# A nanobody against ribonuclease VapC, residue by residue

The starting design is a 117-residue nanobody that sets all three CDR loops against the bacterial ribonuclease VapC. Every structure and binding effect described here is computed, not measured.

Target sequence: MKYMLDTNILIYLLKHRPPSVAQRINALPIEDQLCMSFITYAELLKGAERSTRKNAVQQQLNQLTQQVPVLYPIDARICQHYAEQFTRLKLAGTPIGANDLWIACHALAENATLVTHNIREFERVQELSVITWVE

Starting nanobody: EVQLVESGGGLVQTGGSLRLSCTASGSISSLWLVGWYRQVPGTQYELVAGIDFLGITKYEDSVKGRFTISRDNAKNTLYLQMNSLKPEDTGMYYCAGKNYAEPGQSWGQGTQVTVSS

In silico complex, binder last:
Amino acid sequence: MKYMLDTNILIYLLKHRPPSVAQRINALPIEDQLCMSFITYAELLKGAERSTRKNAVQQQLNQLTQQVPVLYPIDARICQHYAEQFTRLKLAGTPIGANDLWIACHALAENATLVTHNIREFERVQELSVITWVE
Amino acid sequence: EVQLVESGGGLVQTGGSLRLSCTASGSISSLWLVGWYRQVPGTQYELVAGIDFLGITKYEDSVKGRFTISRDNAKNTLYLQMNSLKPEDTGMYYCAGKNYAEPGQSWGQGTQVTVSS
Repeated sequence: MKYMLDTNILIYLLKHRPPSVAQRINALPIEDQLCMSFITYAELLKGAERSTRKNAVQQQLNQLTQQVPVLYPIDARICQHYAEQFTRLKLAGTPIGANDLWIACHALAENATLVTHNIREFERVQELSVITWVE
Repeated sequence: EVQLVESGGGLVQTGGSLRLSCTASGSISSLWLVGWYRQVPGTQYELVAGIDFLGITKYEDSVKGRFTISRDNAKNTLYLQMNSLKPEDTGMYYCAGKNYAEPGQSWGQGTQVTVSS
């Protein structure tokens, strides 16, 4: 299984609250893979820019990305998913946040399961596998 | 690719102690869950003691209070202090770590621990 971790899940992991995120990762089969979208990495870097402890947060992020790699798009599939999902959600009157839609479309392009605590928002994205590790 | 080499196994009497060492060729802190495993006959390997990304330790119930895992990142070395050893602790002990970035598990070749009556 390939899991894409969203911004809030990674923040929960780094803050050790709740402990269920780390526990689930520790229990994953050895063949499973973790990653994050480049959009998620941008959001984490934005949080670091606002921190009074910027250098310490950046070191923590550098360690995190060694174990949860940042994925960058390699072709147009993320754009194709974005166009389809944006149009469908707009016509349905149920839009989602811009960054969240890009993250969802990146997960679709990667054939990844999105790990998030915001299930209700992401379950509106068609064909996206969504789970939470927060209990 | 991180290579792991175990040492410190041997023959010891019941109630004795051993300290296992595992030295990594690369950064041992790059492994998500690094720890000591032993093979249970007829089954898969079971985690005896481990340290996760956050530095939190985990122990198999049968070794709690007797075994202590520790990690020295500067020396790229993982340790297992084994106290109050019992004959049922006899087995092949492996150092291993999980990698979820490039899926797989790095394994050492193992070190034998034999606890005599």

Numbering runs sequentially along each chain, without an antibody scheme. In CDR1 and CDR2, the binder's W32 and F53 rest against VapC's helices, while its D52 hydrogen-bonds to target N26. CDR3 follows the target's loop and strand from L28 to L34. Each variant is built on the baseline, the best design so far.

## CDR3 along the target loop

Q: What is your best estimate: does G104→L strengthen, weaken or preserve binding?

A: It weakens binding, by this estimate, and is set aside. Glycine makes a backbone-to-backbone hydrogen bond with target I30, whereas the leucine variant cannot be placed reliably. Such a close approach may leave little room for a side chain.

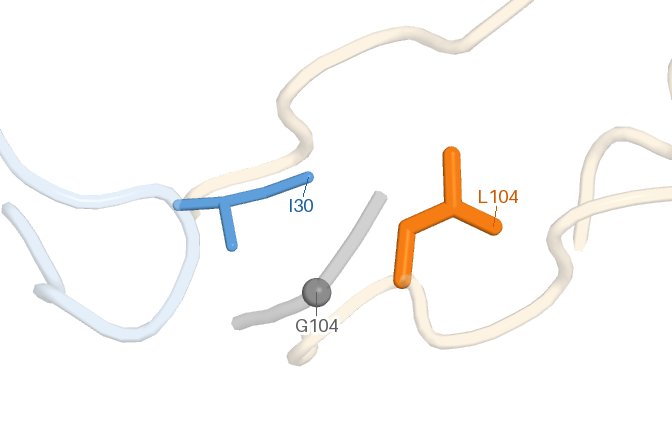
G104→L beside target I30, with the old residue in gray, the new in orange and the target in blue. The close-ups each come from a single predicted structure, whose polar contacts are dashed; the text counts only contacts that most of the models share.

Q: How does K98→R compare with the baseline?

A: It probably outperforms it, and becomes the new baseline. Lysine hydrogen-bonds to the target backbone at N26 and L28. Arginine does so at L28, P29, I30 and D32, and still leans on I30. Its broad guanidinium group plausibly suits a loop lined with carbonyl oxygens. Elsewhere, the backbones of binder S30 and W32 gain hydrogen bonds to target Q67, while binder Y100 loses its bond to target L28.

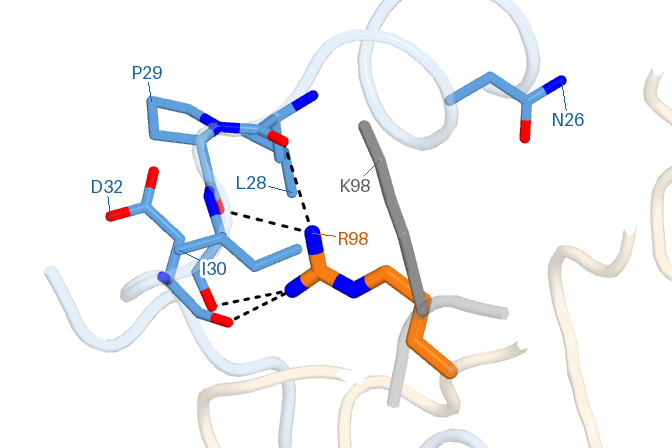
K98→R with target N26, L28, P29, I30 and D32.

Q: Is the Y100→F variant predicted to be the better binder?

A: No, it is predicted to be comparable, so tyrosine stays. Phenylalanine keeps the packing against target I25, L28 and L34 and the backbone pairing with L34. The hydrogen bond to I25's backbone disappears, and binder L54 gains contact with target L13. The hydroxyl appears dispensable.

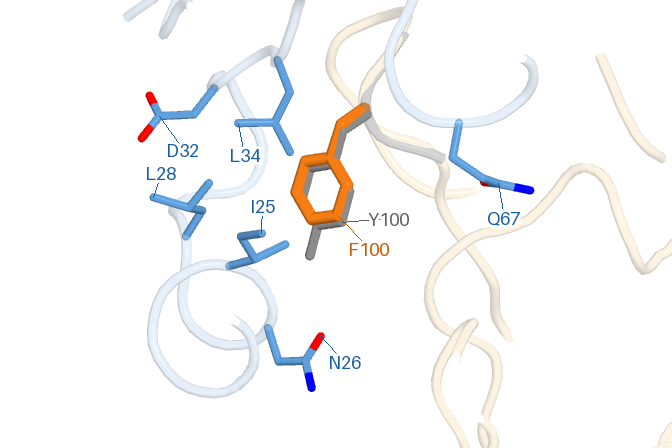
Y100→F among target residues including I25, L28 and L34.

## Around the target's N26 and Q67

Q: Would you expect W32→Q to strengthen, weaken or preserve binding?

A: It is expected to weaken binding greatly, and is dropped. Tryptophan touches target L13, I25 and Q67 and hydrogen-bonds to N26. With glutamine, no dependable arrangement emerges. A flexible polar amide may be a poor occupant of this partly hydrophobic site.

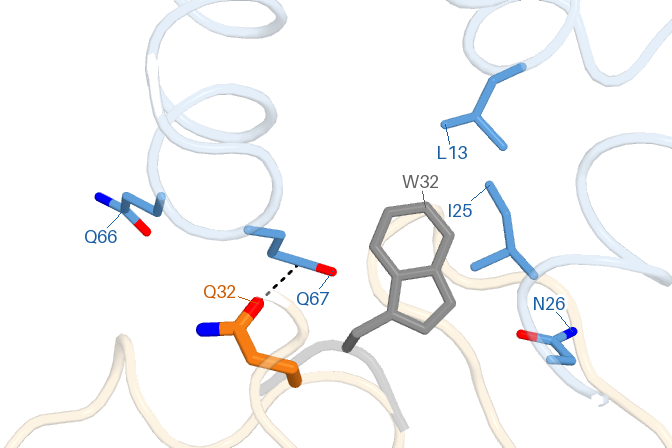
W32→Q with target L13, I25, N26, Q66 and Q67.

Q: How does D52→T fare against the baseline?

A: It probably underperforms by a wide margin, so aspartate stays. D52 hydrogen-bonds to target N26, while the threonine variant's placement is uncertain. A branched, neutral side chain may not reproduce the carboxylate's bonding geometry.

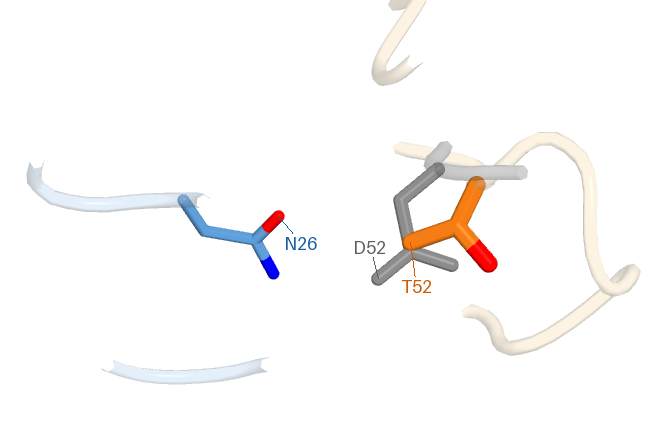
D52→T beside target N26.

Q: Is L31→I predicted to make a better binder?

A: No, the prediction is about even, and the baseline stands. Leucine only grazes target Q67, and isoleucine makes no lasting contact, which may explain the tolerance. Binder F53 also loses its packing against Q67, at no evident cost.

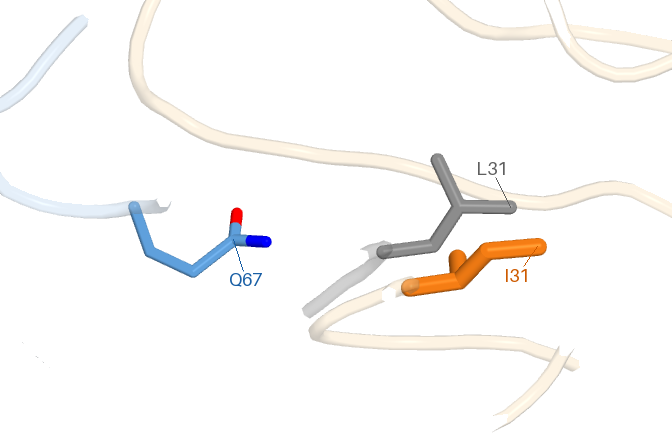
L31→I beside target Q67.

## The CDR3 and CDR1 contact surfaces

Q: By your estimate, does P103→R strengthen, weaken or preserve binding?

A: It weakens binding, by this estimate, and is not kept. Proline nestles against target E31 and Q33, but the arginine variant finds no convincing fit. Proline's rigidity may matter more than a positive charge near the acidic E31.

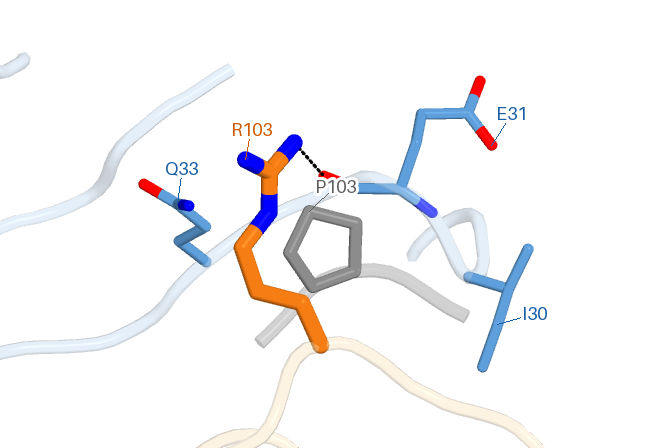
P103→R with target I30, E31 and Q33.

Q: How does S30→H measure up to the baseline?

A: It probably matches it, so serine remains. Histidine keeps the backbone hydrogen bond to target Q67 and adds a bond to Q66. Binder N99 also gains bonds to Q67 and the backbone of Q66. These extra contacts do not explain the unchanged outcome.

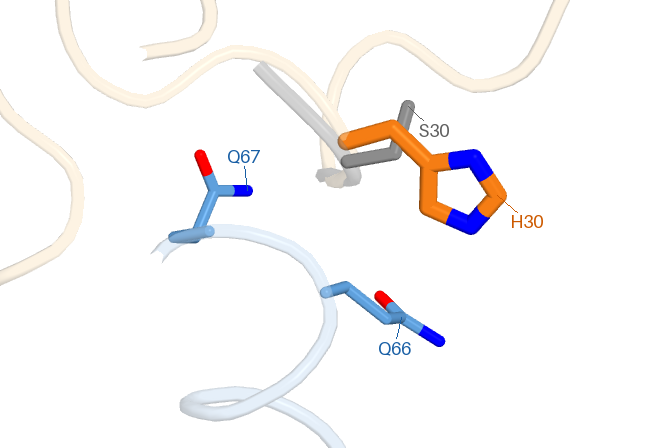
S30→H with target Q66 and Q67.

Q: Is the Y100→K variant predicted to bind better?

A: No, it is predicted to be far worse, and is discarded. Tyrosine lies against target I25, L28 and L34, whereas the lysine complex is too uncertain to interpret. Since phenylalanine is tolerated, this greasy patch seems to prefer a ring to a charged chain.

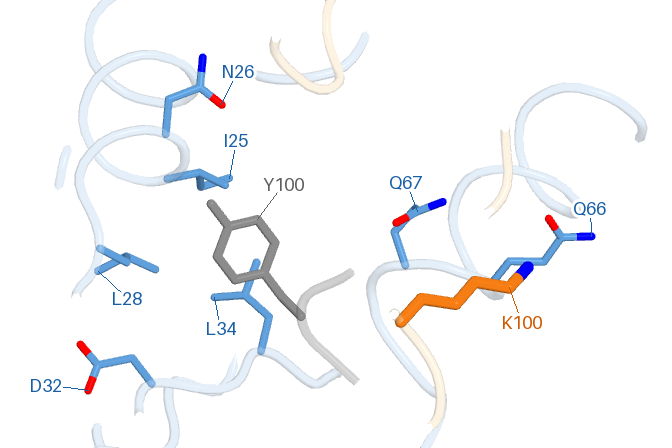
Y100→K laid onto the earlier design's pose, near target I25, L28 and L34.

Q: Should we expect R98→L to strengthen, weaken or preserve binding?

A: Expected binding weakens sharply, so arginine stays. Leucine's side chain cannot donate the hydrogen bonds that arginine makes to the target loop, and the variant has no reliable placement. This position appears to need a long donor.

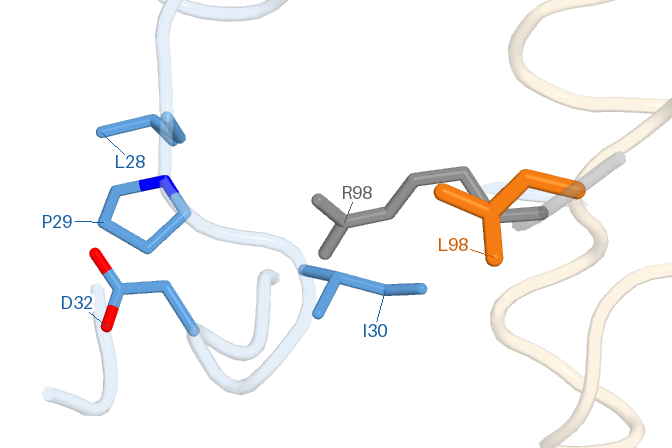
R98→L with target L28, P29, I30 and D32.

Q: How does L33→A compare with the baseline?

A: It probably underperforms, and is left behind. Leucine only brushes target N26, and alanine has no persistent contact. So small a difference hardly explains the loss, though leucine may help support the binder's own loops.

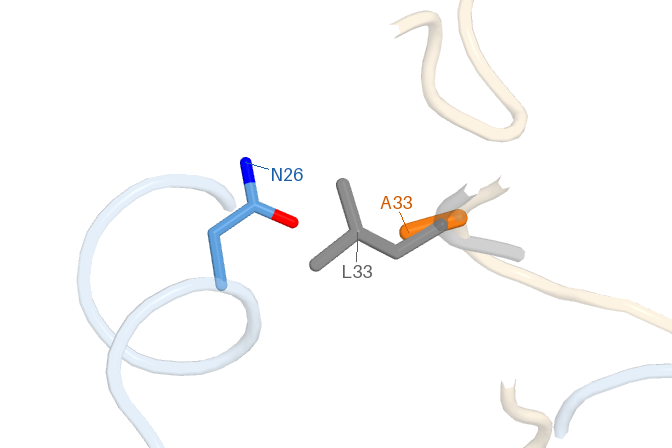
L33→A beside target N26.

Q: Is P103→K predicted to give the better binder?

A: No, it is predicted to be worse, so proline stays. Lysine touches target E31 and Q33 just as proline does, and binder N99 gains a hydrogen bond to the backbone of target Q66. The contacts do not account for the decline. As with arginine, lost rigidity is a possible cause.

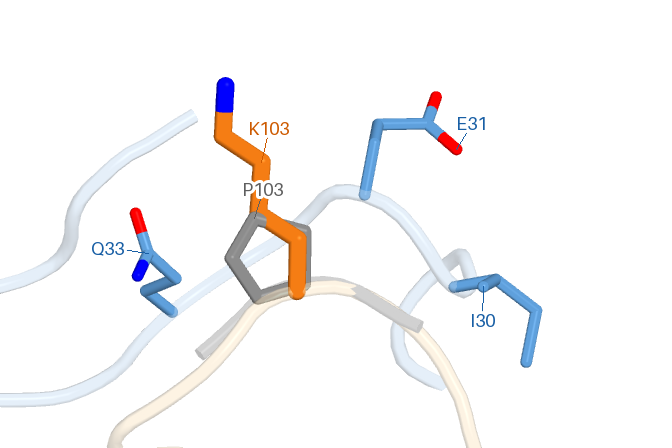
P103→K with target I30, E31 and Q33.

## Facing the target from L13 to I30

Q: What is your estimate for D52→Q: stronger, weaker or preserved binding?

A: Much weaker, by this estimate, and the baseline holds. Aspartate's hydrogen bond to target N26 gives way to a poorly defined complex. Glutamine can form hydrogen bonds, as threonine can, so aspartate's particular reach or charge probably matters.

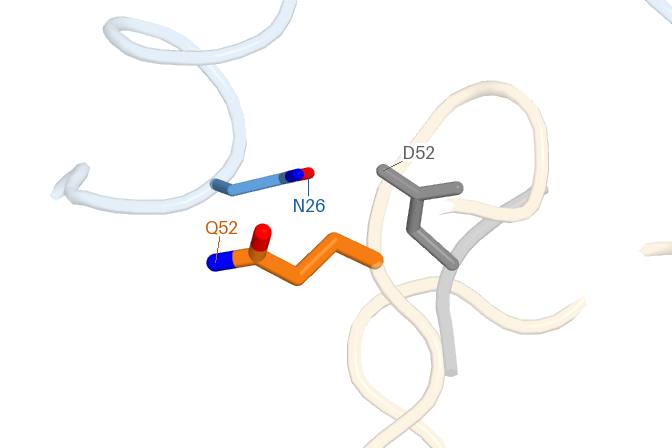
D52→Q laid onto the earlier design's pose, beside target N26.

Q: How does G104→N fare against the baseline?

A: It probably underperforms, so glycine remains. The variant is modelled too uncertainly to tell whether the backbone bond to target I30 survives. Polar and hydrophobic replacements both lose, suggesting that glycine's small size or backbone freedom is what counts.

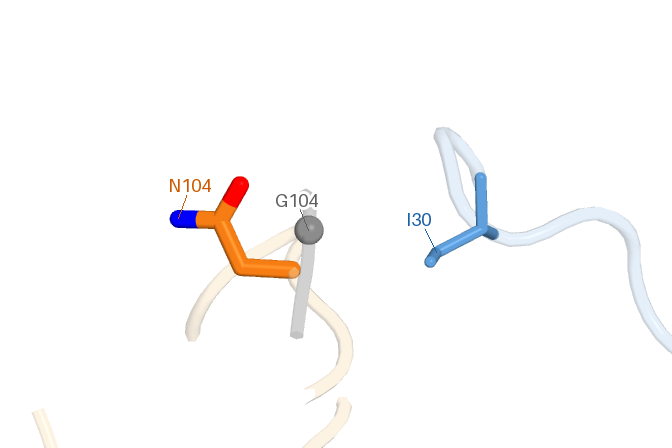
G104→N beside target I30.

Q: Is the L54→R variant predicted to be the better binder?

A: No, it is predicted to be worse, and is not adopted. Leucine rests on target H16, while the arginine variant settles into no clear position. A long, charged side chain may sit poorly near the target's hydrophobic L13.

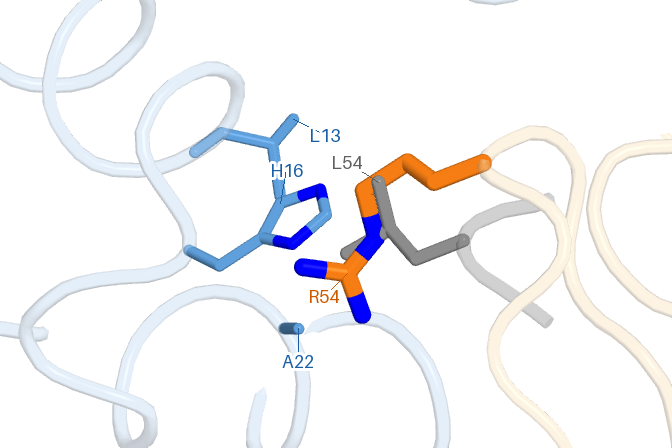
L54→R with target L13, H16 and A22.

Q: Would you estimate that W32→G strengthens, weakens or preserves binding?

A: It strengthens binding greatly, by this estimate, and becomes the baseline. Glycine gives up tryptophan's packing against target L13, I25 and Q67 and its bond to N26, keeping only the backbone hydrogen bond to Q67.

The neighbors adjust. The backbone of binder F53 now bonds to target Q63, binder L54 reaches target L13, and binder N99 bonds to the backbone of target Q66, although binder R98 loses its bond to target I30. Removing the side chain may let the surrounding loops seat better, which glutamine, still sizeable and lacking glycine's backbone freedom, apparently does not allow.

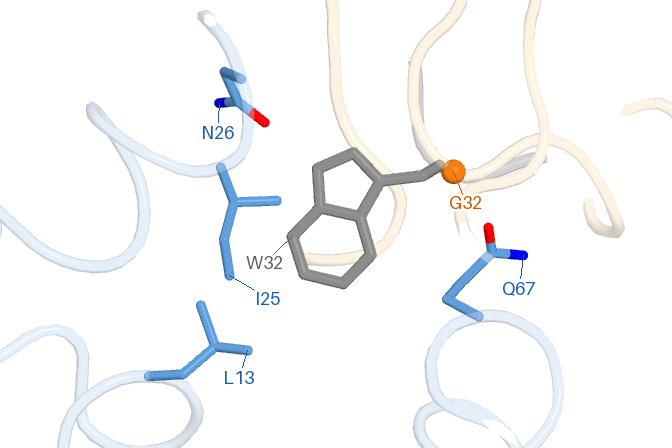
W32→G with target L13, I25, N26 and Q67.

## The whole interface

The best design carries K98→R/W32→G and is predicted to bind far better than the start, with moderate confidence in its modelled interface.

Final nanobody: EVQLVESGGGLVQTGGSLRLSCTASGSISSLGLVGWYRQVPGTQYELVAGIDFLGITKYEDSVKGRFTISRDNAKNTLYLQMNSLKPEDTGMYYCAGRNYAEPGQSWGQGTQVTVSS

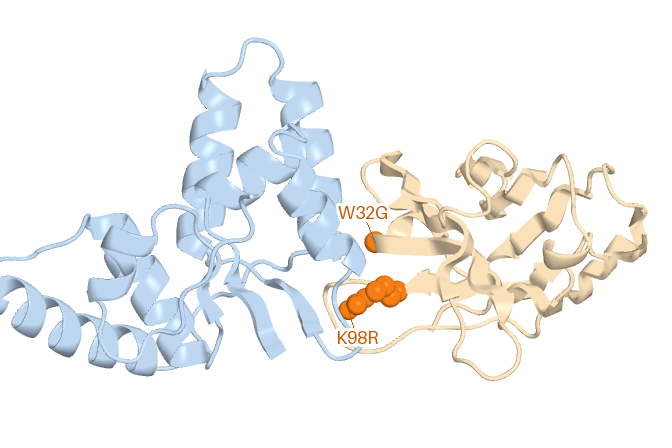
The final complex, with VapC in pale blue, the nanobody in pale orange and K98→R/W32→G marked by orange spheres.

In the binder's CDR3, the predictions favor arginine at 98 to bond with the target loop's backbone, and an aromatic ring at 100 to cover target I25, L28 and L34. They also favor proline at 103 and glycine at 104, probably for loop shape. In CDR1 and CDR2, they favor glycine at 32, aspartate at 52 facing target N26, and leucine at 33 and 54.

The largest predicted penalties come from glutamine at 32, threonine or glutamine at 52, leucine at 98 and lysine at 100. Positive charge at 54 or 103, alanine at 33 and a side chain at 104 are also disfavored, while positions 30 and 31 tolerate the mutations tried. In these predictions, VapC rewards a well-matched fit, and extra contacts alone are no guarantee of one.